Student: The target is a chemotaxis protein from Pseudoalteromonas, possibly just one domain of it: MNEIDSFCFRQESERLMKLCMAQMQLSLQQSDKEVEKLTSSFQELANICPQLETTIKQLNLTEHIEIDALHEKMRQQVNQSIVAFQFYDRLSQQLNHVINNLELLSQLTQDNTNLADESKWLELRTHVLKSYSMESEHLIFQAIMAGKDVPEAIQLQQTSSQPNDDIELF

The starting design is a 69-residue minibinder: MSKLIDAIETLIEIAPNIRGALRRLIEIAEASRDDGPDPPSLASRLREVAEEMREQSDALRRLRDELSQ

Predicted complex (target, then binder):
Amino acid sequence: MNEIDSFCFRQESERLMKLCMAQMQLSLQQSDKEVEKLTSSFQELANICPQLETTIKQLNLTEHIEIDALHEKMRQQVNQSIVAFQFYDRLSQQLNHVINNLELLSQLTQDNTNLADESKWLELRTHVLKSYSMESEHLIFQAIMAGKDVPEAIQLQQTSSQPNDDIELF
Amino acid sequence: MSKLIDAIETLIEIAPNIRGALRRLIEIAEASRDDGPDPPSLASRLREVAEEMREQSDALRRLRDELSQ
């Protein structure tokens, strides 16, 4: 009843694990969206292939210019799809943040002498926050530290970063 | 064309592997609440999840290097 706030490493480790879970879940949702975009781009390219084949069958002479134009258009579509390359860097950063945080959490829990040392756990929490470079990572961090569970943190992040243009439709 | 297909295939393979690591991390967190595993066992299980995630990060890095060529 007269319990003053006392540090509990199991509570802190659970909170940090939930943070990692939320970041992993967000990464999966973003990856699914990008796979859909890449798949749609690939399907569009596949639709262009019959057009190119028909053009080739109808051209017999110096039609290399027209074939070169279609090939360049295909190359540009492939490059535009690959320009989502920034997404790969973002995903890689998100995964590396999770990996590093899990490794630090593992190191901190491995040695019983560190478990009761609240300052080590506060250093870890501070390091985790400072390592995040994205608004979505910060929003999830704040939600988890405020006691939200993983689904709540994801929902809050999505509501904050995606205002309303697709609130119901699929 | 073949590089775009490889990118899609890599992302498709990474997602279920990350989902498996996520499921394992959820199990660790649930087990550690009131009467969870001792700290060295918890540390070992967290390291295993980190290694699974590192395999996916390495796969992404290899794909990115391949796409840059």

How does it sit?

Tutor: Its two helices cover a largely hydrophobic helical face, running from target Phe42 and Phe85 past Met17 and Leu102 to Phe9. Binder arginines form salt bridges alongside. None of these binders has been made or tested, so structures and binding effects alike are predictions.

Student: The start is our first reference. Binder Met1 touches target Phe42 and Leu45, Ala15 grazes Leu28 and Asp32, and Leu60 meets Leu91 and Ser92. What do Met1Leu, Ala15Leu and Leu60Val do to binding?

Tutor: They strengthen predicted binding, and this mutant becomes the reference. Leu1 keeps target Phe42, Leu15 reaches Leu28 and Ser31, and Val60 meets Tyr88 and Leu91. Leu15 may fill spare room, though the mutations share the credit.

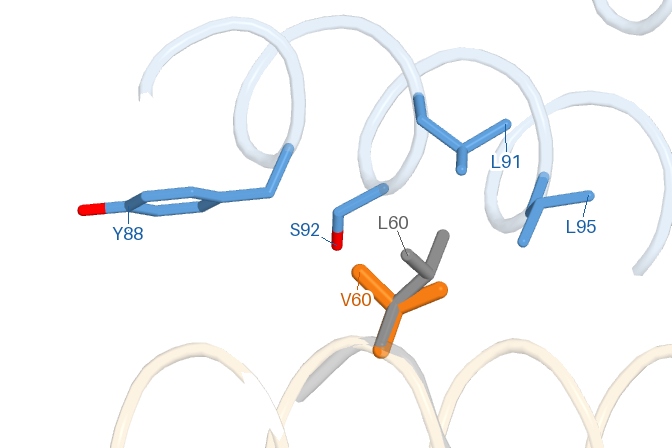
Leu60Val near target Tyr88 and Leu91, with the old side chain gray, the new one orange and target residues blue. Throughout, dashed lines are the polar contacts of just the one model drawn; a bond that most other predictions lack is treated as absent in the text.

Student: Binder Pro39 rests on target Phe9 and Leu115, and Val49 on Leu102. Do Pro39Ala and Val49Ala do anything?

Tutor: Yes, modelled binding weakens sharply. Ala39 loses target Phe9, and Ala49 hardly reaches Leu102. Alanine probably leaves hydrophobic surface uncovered.

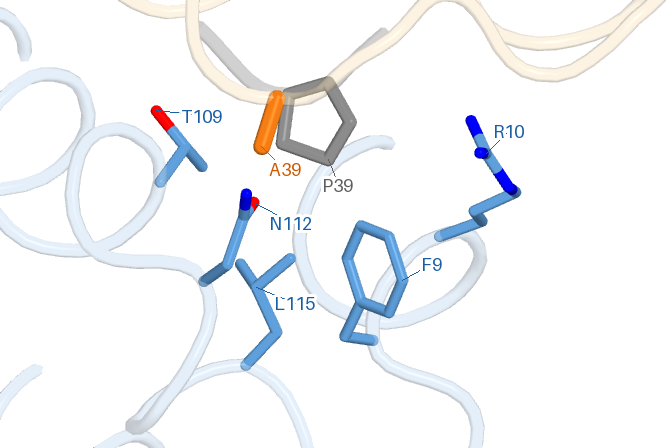
Pro39Ala near target Phe9 and Leu115.

Student: Binder Ala29 touches target Met17, and Val60 touches Tyr88 and Leu91. Is binding lost with Ala29Ile and Val60Phe?

Tutor: Yes, it is predicted to decline. Ile29 adds target Lys18 and Met21, and Phe60 adds Ser92, but binder Leu15 and Leu25 lose packing. The bulk may nudge the helices out of place.

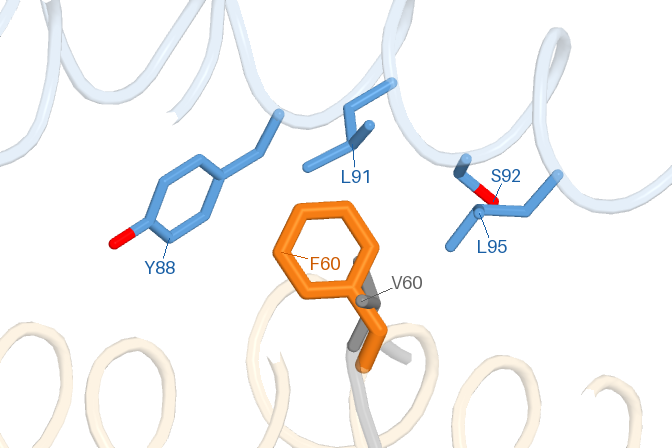
Val60Phe near target Tyr88, Leu91 and Ser92.

Student: Binder Ile18 lies against target Leu28 and Leu95. What does Ile18Trp do, alongside Ala29Val at the Met17 contact?

Tutor: Computed binding falls steeply. Trp18 adds target Leu91 and Val29 adds Glu14 and Met21, while binder Leu15 and Leu42 lose packing. Crowding again seems plausible.

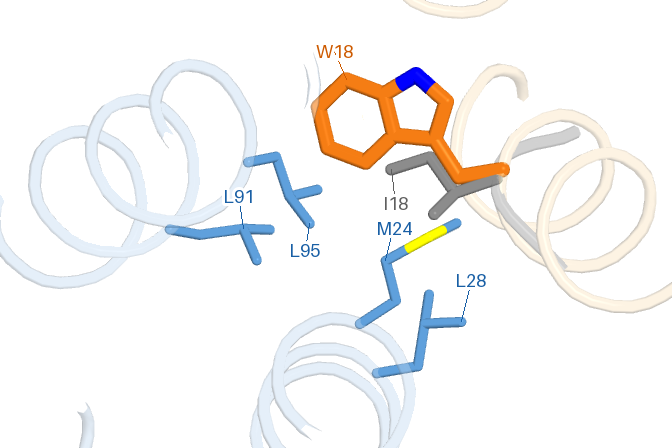
Ile18Trp near target Leu28, Leu91 and Leu95.

Student: Binder Leu25 contacts target Met17, Cys20, Met21 and Leu102; Leu46 contacts Met17, Leu105 and Ser106. Do Leu25Met and Leu46Ala matter?

Tutor: Yes, predicted binding is far weaker, with no reliable pose. Alanine may leave a cavity in the middle of the interface.

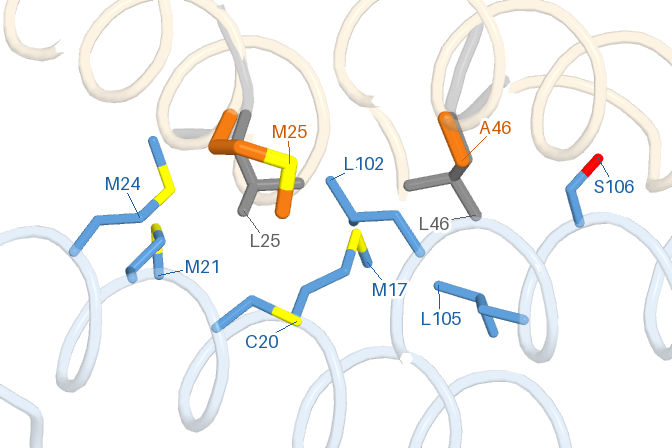
Leu25Met and Leu46Ala near target Met17 and Leu102.

Student: Binder Ile8 touches target Leu38 and Phe42. Is binding lost with Ile8Leu plus Leu46Ile, at that same central site?

Tutor: No, the prediction is a gain, making this the reference. Leu8 keeps both partners, Ile46 adds target Leu102 as binder Val49 lets it go, and binder Leu11 gains target Phe85. Size is unchanged, so branching probably improves the fit at one or both sites.

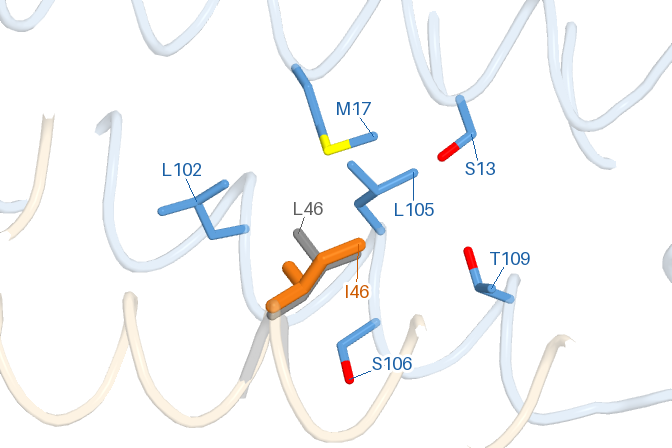
Leu46Ile near target Met17, Leu102 and Leu105.

Student: Binder Leu22 contacts target Met21, Met24 and Gln25, and Ile46 has that Leu102 contact. What do Leu22Ala and Ile46Leu do?

Tutor: They greatly weaken modelled binding. Ala22 retains only target Met24, and Leu46 loses Leu102. Leucine served at 46 in earlier references, so I suspect the gap at 22 more.

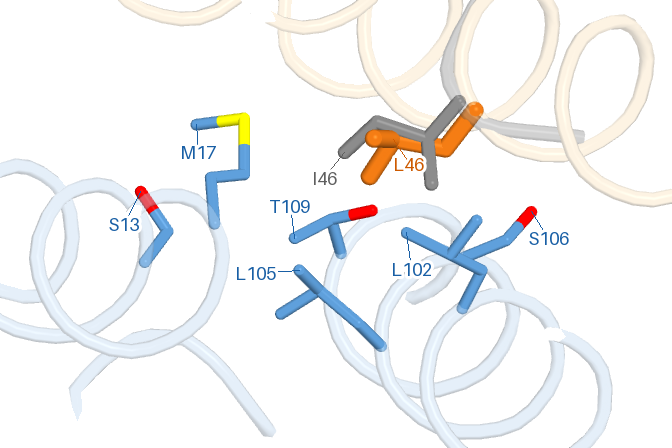
Ile46Leu near target Met17, Leu102 and Leu105.

Student: Binder Ala7 touches target Phe85, and Leu15 touches Leu28 and Ser31. Do Ala7Asp and Leu15Tyr change anything?

Tutor: Yes, predicted binding weakens. Tyr15 adds target Val35 and a hydrogen bond to Ser31's backbone, but Asp7 sets a charge against Phe85, which may cost more.

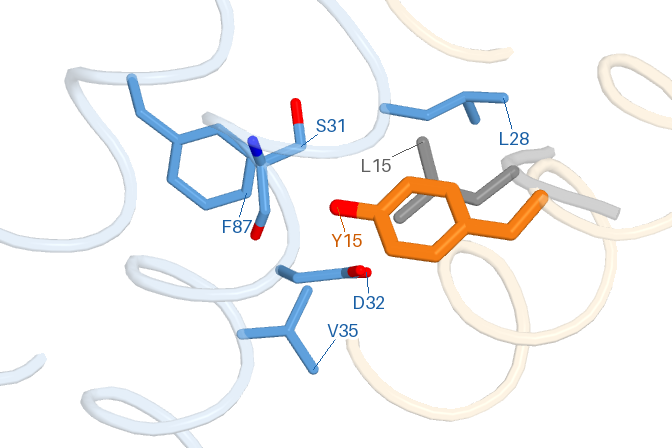
Leu15Tyr near target Leu28, Ser31 and Val35.

Student: Binder Leu4 sits among target Phe42, Ile82 and Phe85. Is binding lost with Leu4Glu, plus Ile46Leu beside Leu102?

Tutor: Yes, computed binding drops heavily, and the pose becomes uncertain. Burying a carboxylate in that oily cluster is probably costly.

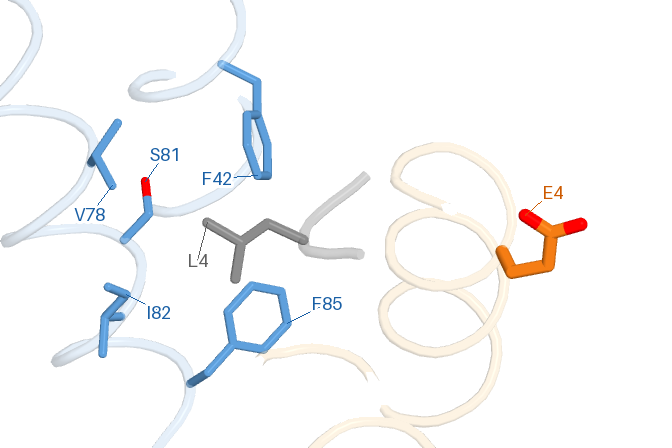
Leu4Glu laid onto the reference pose, near target Phe42, Ile82 and Phe85.

Student: What about Leu4Ile in that cluster, with Ile12Asn and Leu22Phe? Binder Ile12 grazes target Val35, and Leu22 lies by Met21.

Tutor: Predicted binding is much weaker. Ile4 keeps target Phe42 but trades Ile82 and Phe85 for Ser81, while Asn12 and Phe22 keep the old partners. Leucine's shape may matter at 4, though it isn't isolated here.

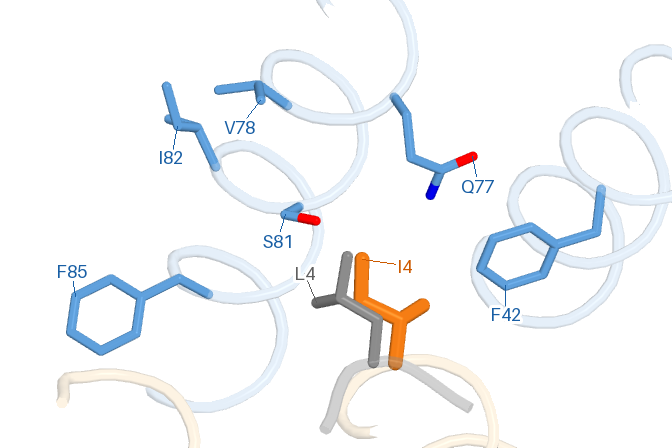
Leu4Ile near target Phe42, Ser81 and Phe85.

Student: Binder Pro37's backbone hydrogen-bonds to target Arg10, Ala43 nestles against Ser106, Thr109 and Gln110, and Arg47 bonds to Ser106 and Gln110. Do Pro37Ile, Ala43Val and Arg47Met have any effect?

Tutor: Yes, modelled binding is far weaker, without a dependable pose. Methionine cannot replace arginine's hydrogen bonds, valine may crowd, and losing proline may loosen the loop.

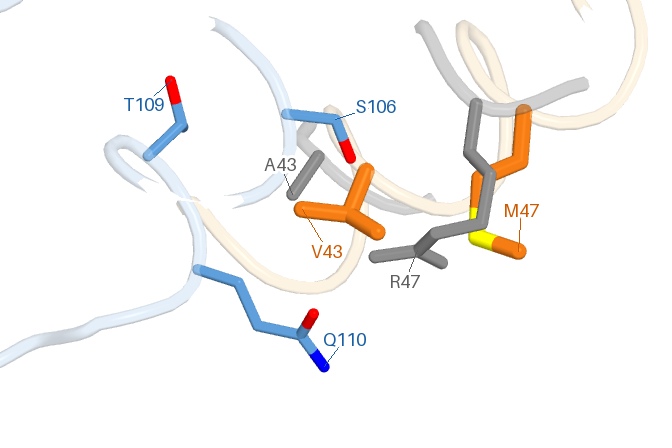
Ala43Val and Arg47Met laid onto the reference pose, near target Ser106 and Gln110.

Student: Binder Ala50 brushes target Ile99, Leu102 and Glu103. Is binding lost with Ala50Asp and, in the Phe42 cluster, Leu4Asn?

Tutor: Yes, the predicted loss is large, and no pose is trustworthy. Asn4 probably suits hydrophobic neighbours poorly, and Asp50 could repel target Glu103.

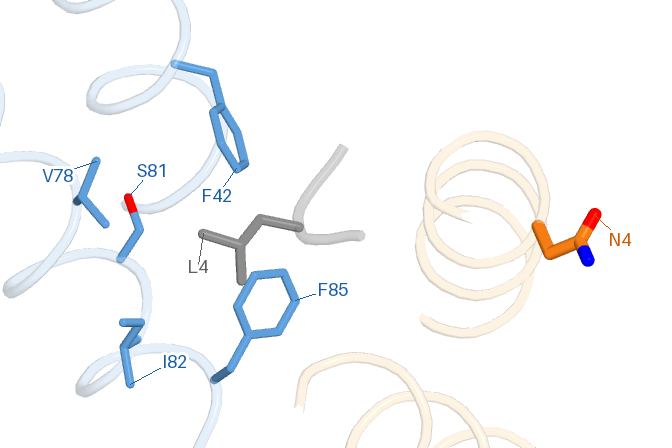
Leu4Asn laid onto the reference pose, near target Phe42, Ile82 and Phe85.

Student: Binder Leu1 and Leu8 both touch target Phe42, and Leu8 also Leu38. What do Leu1Tyr and Leu8Phe do?

Tutor: They weaken computed binding. Phe8 adds target Val35, but Tyr1 makes no lasting contact and binder Leu11 loses target Phe85. The rings may be too bulky here.

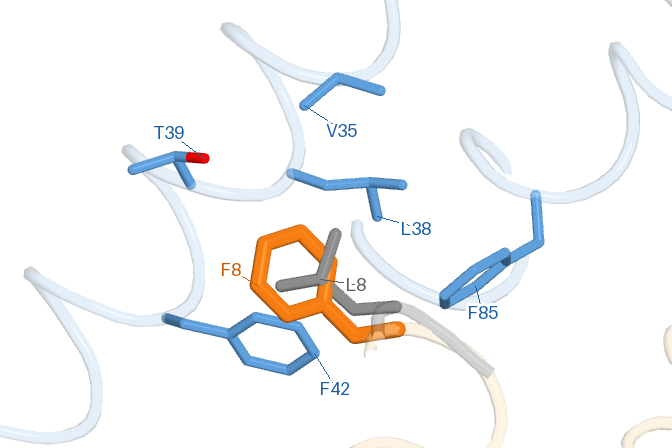
Leu8Phe near target Val35, Leu38 and Phe42.

Student: Do Leu8Met, Pro39Thr and Ala43Val do anything? The original residues sit by target Leu38, Phe9 and Ser106, respectively.

Tutor: Yes, predicted binding suffers badly. Met8 adds target Thr39, but binder Thr39 loses target Phe9, and Val43 loses the backbone bond to Ser106. Binder Pro37's bond to target Arg10 also goes, suggesting the loop end shifts.

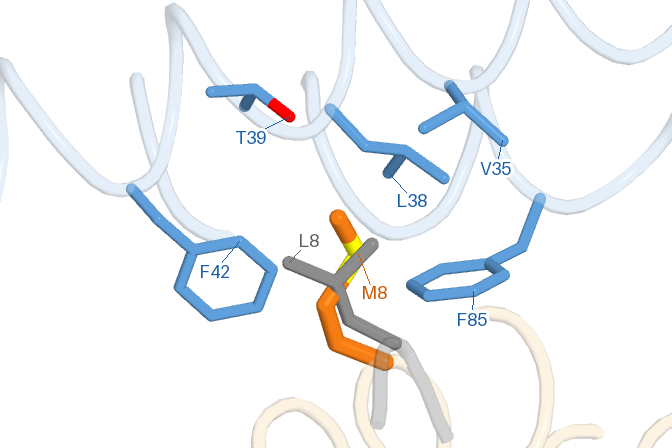
Leu8Met near target Leu38, Thr39 and Phe42.

Student: Is binding lost with Arg47Gln and Ala50Ile? Binder Arg47 bonds to target Ser106 and Gln110, and Ala50 just skims Leu102.

Tutor: Yes, modelled binding declines. Gln47 trades target Gln110 for Glu103, and Ile50 presses on Leu102 and Glu103. Binder Ile46 loses target Met17, so the larger residue may lift the helix.

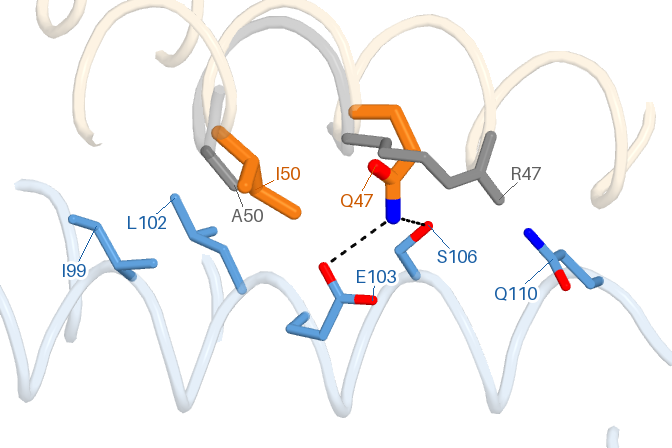
Ala50Ile and Arg47Gln near target Leu102, Glu103 and Ser106.

Student: Binder Ala21 grazes target Met24, Arg33 forms a salt bridge with Glu14, and Ala50 skims Leu102. What do Ala21Met, Arg33Lys and Ala50Leu do?

Tutor: They weaken predicted binding considerably. Met21 gains little, and Leu50 meets target Ile99, Leu102 and Glu103, but Lys33 loses the salt bridge. That loss and crowding at 50 could both contribute.

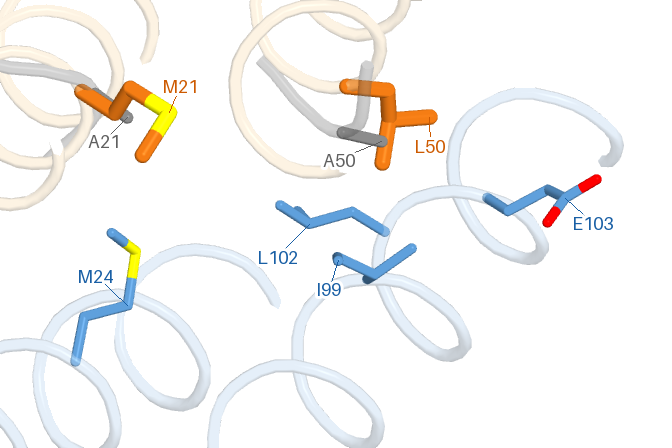
Ala50Leu and Ala21Met near target Met24, Ile99 and Leu102.

Student: Binder Leu42 touches target Thr109, while Arg64 lies on Tyr88 and pairs with Asp89. Do Leu42Asp and Arg64Met matter?

Tutor: Yes, computed binding is far weaker. Asp42 has no stable contact, and Met64 adds target Phe85 but forfeits the salt bridge. Binder Leu4, Ala7 and Leu11 all leave target Phe85, perhaps displaced by the methionine.

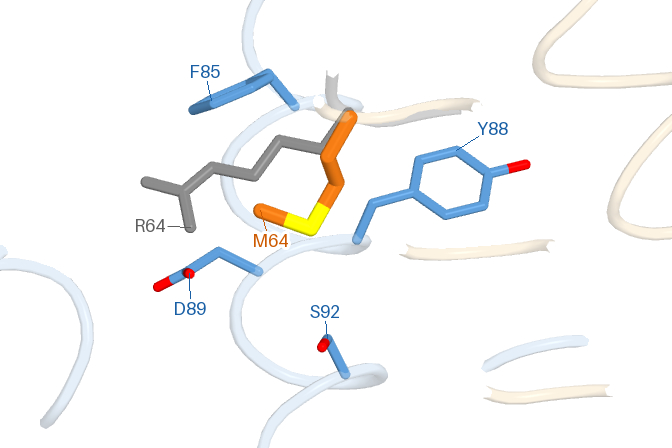
Arg64Met near target Phe85, Tyr88 and Asp89.

Student: Which design is best overall?

Tutor: The one carrying Met1Leu, Ile8Leu, Ala15Leu, Leu46Ile and Leu60Val. It has a confidently modelled interface and is predicted to bind far better than the start: LSKLIDALETLIEILPNIRGALRRLIEIAEASRDDGPDPPSLASRIREVAEEMREQSDAVRRLRDELSQ

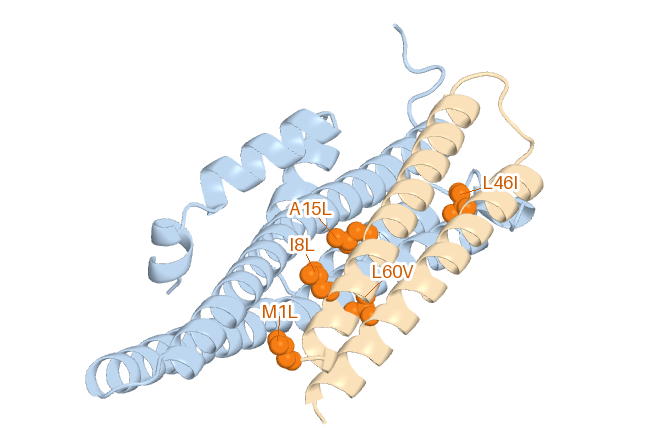
The final complex, with the target pale blue, the binder pale orange and changed side chains as orange spheres.

Student: So what does this target want?

Tutor: The predictions favor medium-sized aliphatic side chains along its hydrophobic face. Binder Leu4 and Leu8 cover target Phe42, and binder Leu15 and Ile18 cover target Leu28. In the middle, binder Leu22, Leu25 and Ile46 fit the patch of target Met17, Met21 and Leu102, while binder Val60 suits target Leu91.

They also favor keeping the binder's Pro37 and Pro39, small alanines at 29, 43 and 50, and Arg33, Arg47 and Arg64 for target Glu14, Gln110 and Asp89. They disfavor polar or charged groups at binder positions 4 and 7, cutting core residues down to alanine, and swapping aliphatic residues for aromatic rings, even when that adds contacts. Every mutant combines mutations, so each single-position preference remains an inference.